The binder covers a mostly helical surface of a Tsi6 domain-containing protein from Pseudomonadota. Nonpolar side chains and a stretch of accessible backbone form the middle of this patch, with glutamines, an arginine and a tyrosine around them.

Target sequence: MNERIELLLRAQNQCGKLMVMYPENITLQSIDSQIQYLIDLENGVTNDRSKLSQIIIGVQTAREIEGLDENAADIFYKVASEAKLM

Starting minibinder, 92 residues: SKPPTEEEKKEIAALRPVLQEVLAFLHANPEKVKKIKGSDYIVSDLEKVVKHDNPQLIRENLEFIIKLLQRQPDVISKEKADSYWEKFQAIQ

Predicted structure:
């Protein structure tokens, strides 16, 4: 399993934990969907790269996640950085 | 994704230039902007947001970045950040 997939799966797990704690938080639901898209793209489940322009996990994290969970925010920032290379 | 309605196009046309002004400031002042935690990710994602045909997305992120700048006296003068806020409020 490559390091990118390891990061994405870790982020997905962390986002899932936050969604249990904050089930009405729409931004977490959006981040979760974006992480799943990145996983699908890396695994070849989809080859539709046009949605990369819709990945905004970085600004979402700065806006809403840092106040909820700083450790999750650090992981989501790493996803945002990795998405720029994809 | 669905194309914007005529009402949405009007709001995008009003909001997009203000976000473009803020982005121009951020790009013109990289050494000051680096002092903001997460600025690399924020600026990169705002470049995507400004091109999006979703007025709610533009609005919420424009509000966020202006309020963030209003709290950054080492990055931008209060007067300049407040001027962005006034332009934003004039649209609302």
């Amino acid at each position: 399993m490559n390091e990118r997939i390891e990061l994405l799966l870790r982020a997905q797990n962390q986002c899932g934990k936050l969604m249990v704690m904050y089930p009405e938080n729409i931004t977490l639901q959006s981040i979760d969907s974006q992480i799943q898209y990145l996983i699908d793209l890396e695994n070849g489940v989809t080859n539709d790269r046009s949605k990369l322009s819709q990945i905004i996990i970085g600004v979402q994290t700065a806006r809403e996640i840092e106040g909820l969970d700083e450790n999750a925010a650090d992981i989501f920032y790493k996803v945002a950085s990795e998405a720029k290379l994809m | 994704s669905k194309p914007p309605t005529e009402e949405e196009k009007k709001e995008i046309a009003a909001l997009r230039p203000v976000l473009q002004e803020v982005l121009a400031f951020l790009h013109a002042n990289p050494e000051k902007v680096k002092k903001i935690k997460g600025s690399d990710y924020i600026v990169s994602d705002l470049e995507k947001v400004v091109k999006h045909d979703n007025p709610q997305l533009i609005r919420e992120n424009l509000e966020f970045i202006i309020k963030l700048l209003q709290r950054q006296p080492d990055v931008i003068s209060k007067e300049k950040a407040d001027s962005y806020w006034e332009k934003f409020q004039a649209i609302q």

The binder's third helix lies along target residues 52 to 62 and reaches across to target Y77, while its fourth helix covers target V59, A62 and R63. Nothing here is measured: the structures and the effects on binding are all computational predictions. Each step makes one change to the parent, the best design so far.

## Step 1: V49M

The complex with the binder bearing V49M is likely far looser than with the parent. V49, in the third helix, rests against target I56, whereas the methionine variant cannot be placed reliably. Presumably the space suits a short, branched side chain and cannot take a longer one. Valine stays.

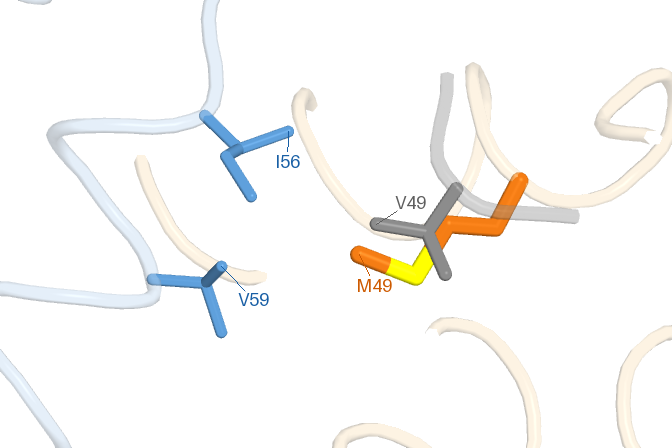
V49M near target I56 and V59, with the old side chain in gray, the new one in orange and target residues in blue. Dashes in these pictures mark polar contacts in a single prediction; the text follows the consensus of the predictions, so the two can differ.

## Step 2: D40W

D40W is expected to weaken the complex greatly. D40, also in the third helix, only grazes target K84, yet with tryptophan there is no dependable binding geometry. So slight a contact does not explain the loss, though added bulk or lost charge may contribute. We keep aspartate.

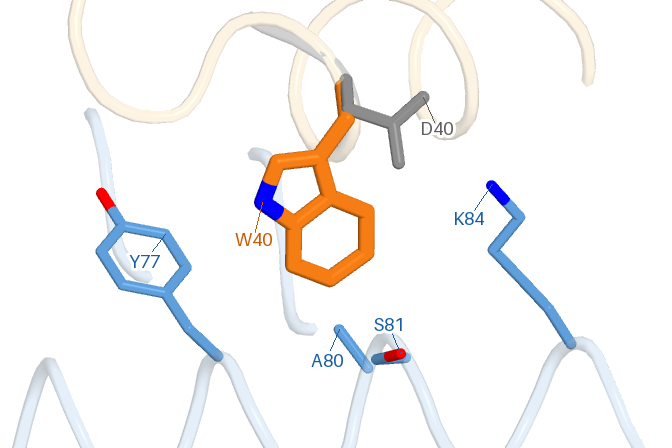
D40W laid onto the parent's pose, with target Y77, A80, S81 and K84.

## Step 3: Y41F

The short version for Y41F is that binding is likely worse. The third-helix tyrosine lies against target G58, Y77 and S81, and removing its hydroxyl leaves the binder's placement uncertain. No hydrogen bond from that hydroxyl is evident, so the contacts leave the cause open. The parent stands.

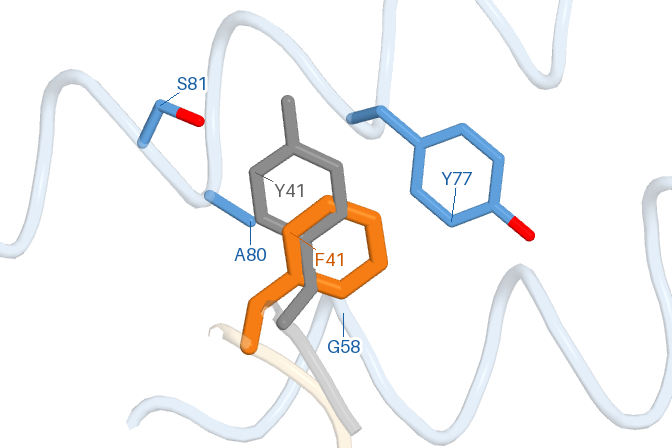
Y41F beside target G58, Y77, A80 and S81.

## Step 4: H52M

For H52M, the computed result is much tighter binding. This binder loop position sits against target Q54 both before and after, so no new partner accounts for the gain. The flexible methionine may simply fit along the glutamine better than a rigid, polar ring does. M52 is carried forward.

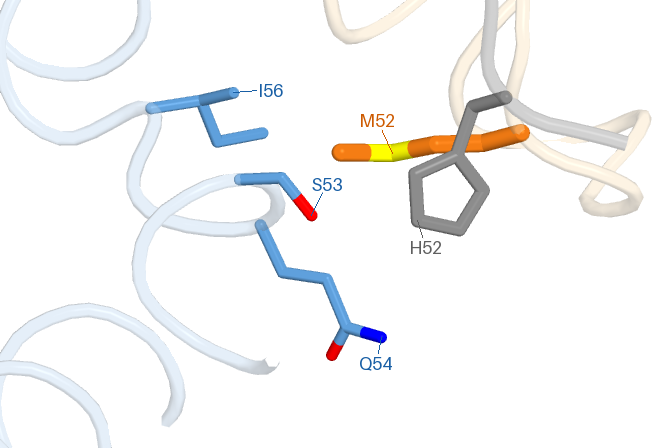
H52M with target S53, Q54 and I56.

## Step 5: N61Y

In the modelled complex, the N61Y variant binds more favorably than the parent. N61, in the fourth helix, hydrogen-bonds to target R63. Tyrosine gives up that bond but lies across target V59, Q60 and R63, and the broader packing probably outweighs the loss. Y61 joins M52 in the parent.

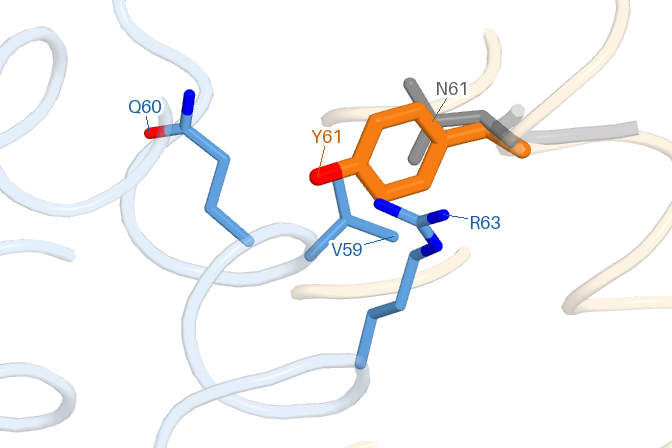
N61Y with target V59, Q60 and R63.

## Step 6: L46V

With L46V, the complex is likely much looser than the parent's. L46 extends from the third helix to target V59, and the valine variant has no convincing docked position. Valine is nonpolar too, but it may be too short to reach, and it is less comfortable in a helix. Leucine is retained.

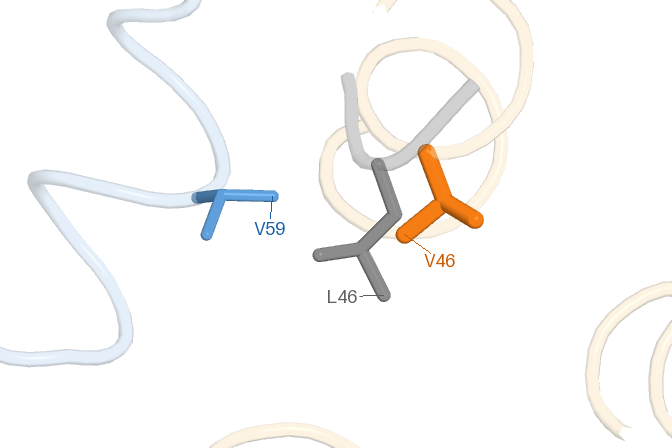
L46V and target V59.

## Step 7: Y41K

We expect Y41K to weaken the complex severely. In this parent, Y41 touches target G58, Y77, A80 and S81. With lysine the binder sits differently, and K41 meets target Q12 and Q36 and forms a salt bridge with target D32. That bridge belongs to a poorer arrangement, and the original site probably disfavors a charged side chain. The change is dropped.

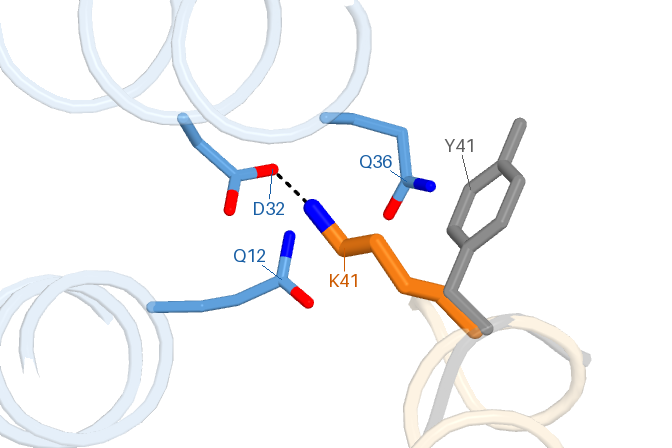
Y41K, with the parent laid onto the variant's pose, near target Q12, D32 and Q36.

## Step 8: D45E

In short, D45E likely binds far worse. D45, in the third helix, nestles against target I56 and V59 and hydrogen-bonds to the backbone of target G58 and V59. Glutamate keeps the charge but yields no trustworthy pose. Backbone groups have little freedom to adjust, so one extra methylene plausibly pushes the carboxylate out of register. D45 stays.

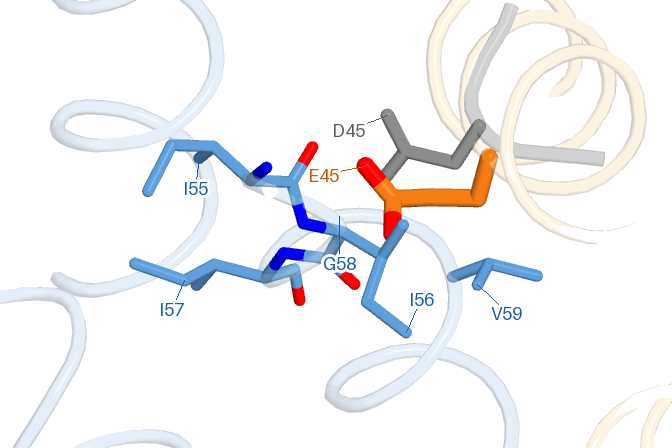
D45E laid onto the parent's pose, alongside target I55 through V59.

## Step 9: Y41L

Tighter binding is computed for Y41L. Where tyrosine touches target G58, Y77, A80 and S81, leucine keeps only Y77 and A80. Given the phenylalanine and lysine results, I infer that a compact aliphatic group fits this ring and methyl especially well, and that fit matters more than reach. L41 enters the parent.

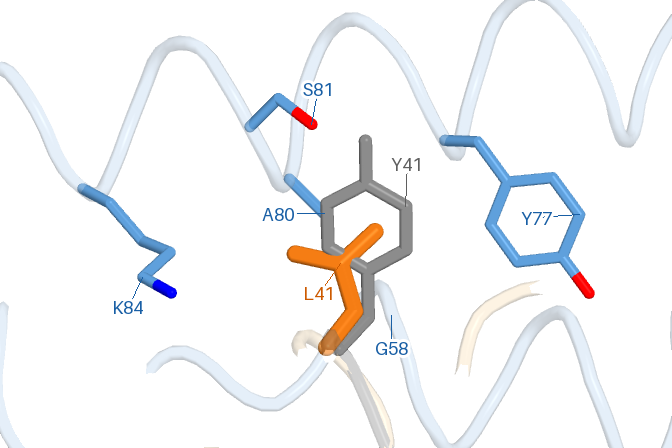
Y41L with target G58, Y77, A80, S81 and K84.

## Step 10: N54D

As modelled, the N54D variant binds about as favorably as the parent. Neither residue at this binder loop position makes a lasting contact with the target, so the new charge apparently has nothing to act on. We keep asparagine.

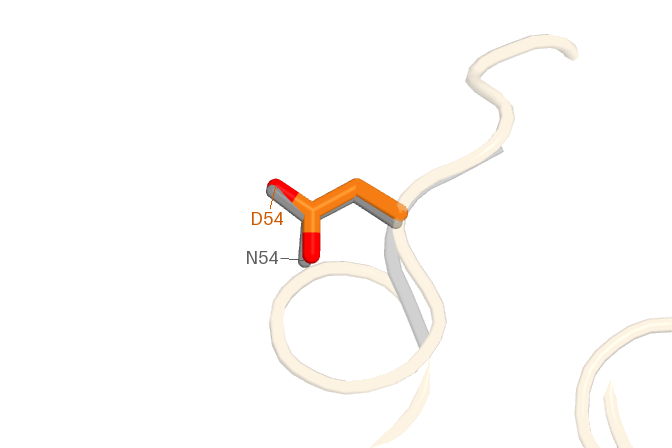
N54D, with no target residue near enough to draw.

## Step 11: D45N

The complex formed with the D45N binder is likely far looser than with the parent. Aspartate's bonds to the backbone of target G58 and V59 give way to an unresolved placement. Asparagine is nearly the same size, but it is neutral and swaps an acceptor oxygen for a donor group. Together with D45E, this suggests that the site needs both the carboxylate and its exact reach. Aspartate remains.

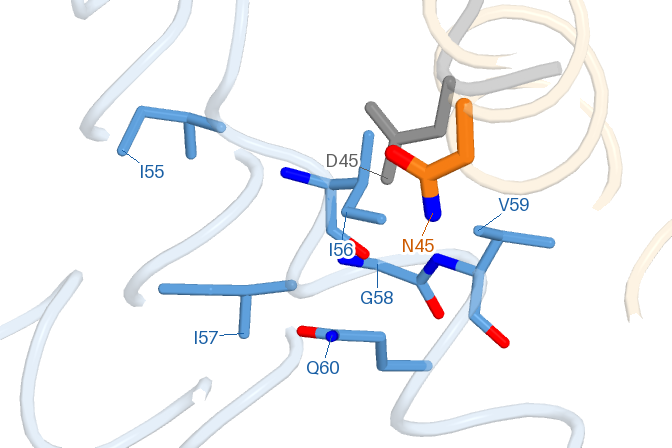
D45N laid onto the parent's pose, alongside target I55 through Q60.

## Step 12: K80L

K80L is expected to leave the complex essentially unchanged. The position is in the binder's fifth helix, where neither lysine nor leucine consistently engages the target. A nonpolar side chain presumably earns nothing without a surface to cover, and the change is not kept.

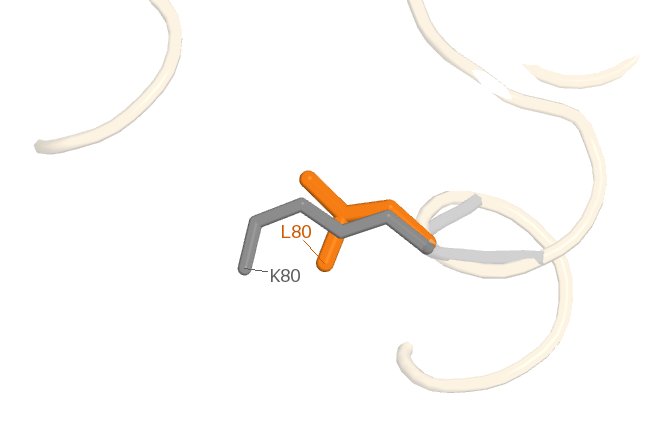
K80L, with no target residue within drawing distance.

## Step 13: I42S

Put briefly, I42S likely makes binding much worse. I42, in the third helix, covers target V59 and A62. With serine the binder adopts another pose, in which S42 just brushes target Q36. A small polar group probably cannot replace isoleucine on that hydrophobic patch. I42 stays.

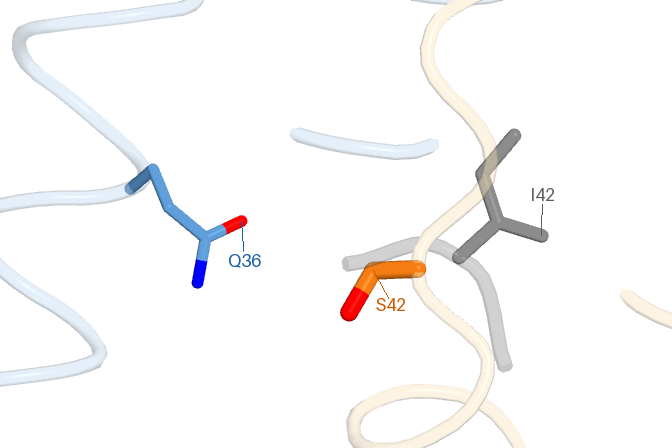
I42S, with the parent laid onto the variant's pose, near target Q36.

## Step 14: L57V

Computed binding is about the same with L57V. Either side chain at this fourth-helix position makes only glancing contact with target I56. Binder M52 also picks up contact with target I56 in the variant, without a clear net benefit. The parent keeps leucine.

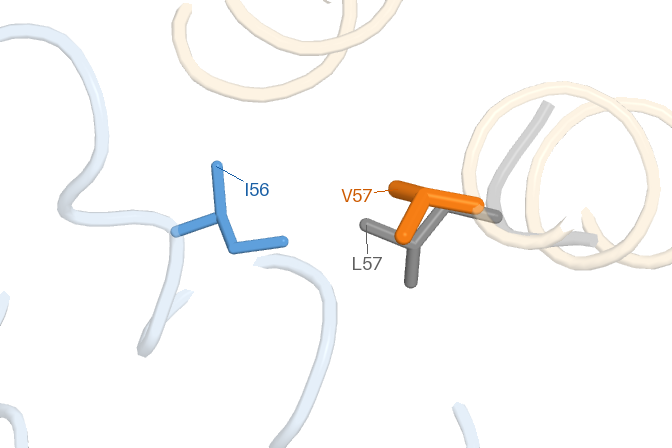
L57V and target I56.

## Step 15: M52D

In the predicted complex, the M52D variant binds far less favorably than the parent. Methionine leans on target Q54, while aspartate finds no stable partner. Elsewhere, binder L46 loses target V59 and binder Y61 loses target Q60. Binder K37 gains a salt bridge to target D74 and contact with target Y77, but these evidently do not compensate. A short, charged residue in this loop seems to unsettle the wider interface, and M52 stays.

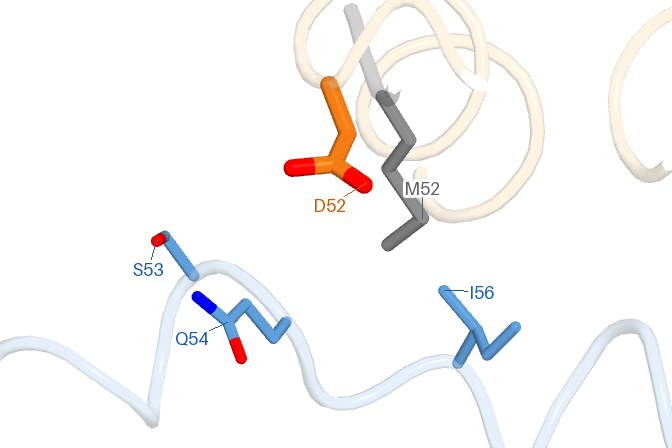
M52D with target S53, Q54 and I56.

## Step 16: E60W

The complex with the E60W binder is likely little different from the parent's. E60, in the fourth helix, lies against target R63 and forms a salt bridge with it. Tryptophan loses the bridge but touches both target R63 and I26, so added packing may roughly repay the lost charge pair. Glutamate is retained.

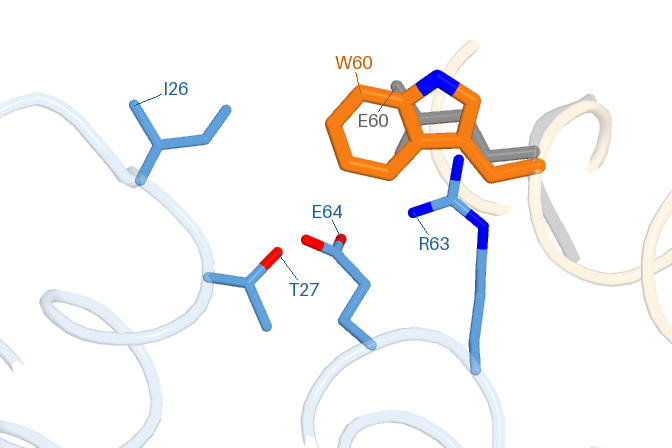
E60W with target I26, T27, R63 and E64.

## What the target wants

The best design carries Y41L, H52M and N61Y. It is predicted to bind far better than the start, with a confidently modelled interface.

Final sequence: SKPPTEEEKKEIAALRPVLQEVLAFLHANPEKVKKIKGSDLIVSDLEKVVKMDNPQLIREYLEFIIKLLQRQPDVISKEKADSYWEKFQAIQ

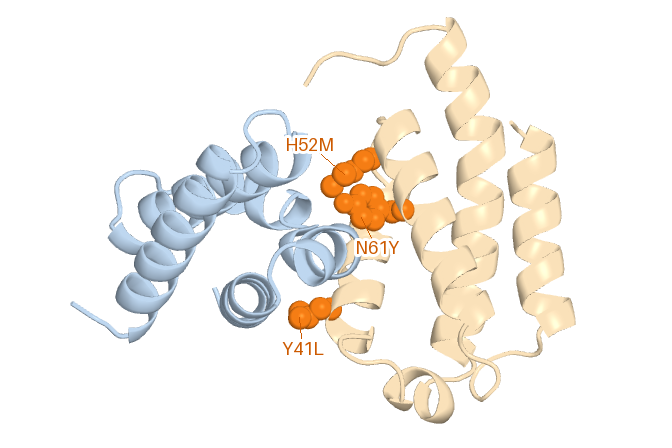
The whole final complex, with the target in pale blue, the binder in pale orange and binder L41, M52 and Y61 as orange spheres.

The predictions favor an aspartate at binder position 45, bonded to the backbone of target G58 and V59, with closely fitted aliphatic residues around it. Binder I42 covers target V59 and A62, binder L46 meets target V59, and binder V49 meets target I56. Even conservative replacements are costly at binder positions 45 and 46.

Around that center, the predicted gains come from leucine at binder position 41 against target Y77 and A80, methionine at 52 against target Q54, and tyrosine at 61 across target V59, Q60 and R63. Binder position 60 accepts either glutamate or tryptophan beside that arginine. Binder K48 bonds to the backbone of target L52 and I55, and binder F64 covers target V59, A62 and R63, though neither is varied here.

On the binder, the predictions argue against lengthening or neutralizing D45, shrinking I42 or L46, and lengthening V49. They also disfavor tryptophan at 40, phenylalanine or lysine at 41, and aspartate at 52. The changes tried at binder positions 54, 57 and 80, which have little or no contact with the target, leave predicted binding about where it is.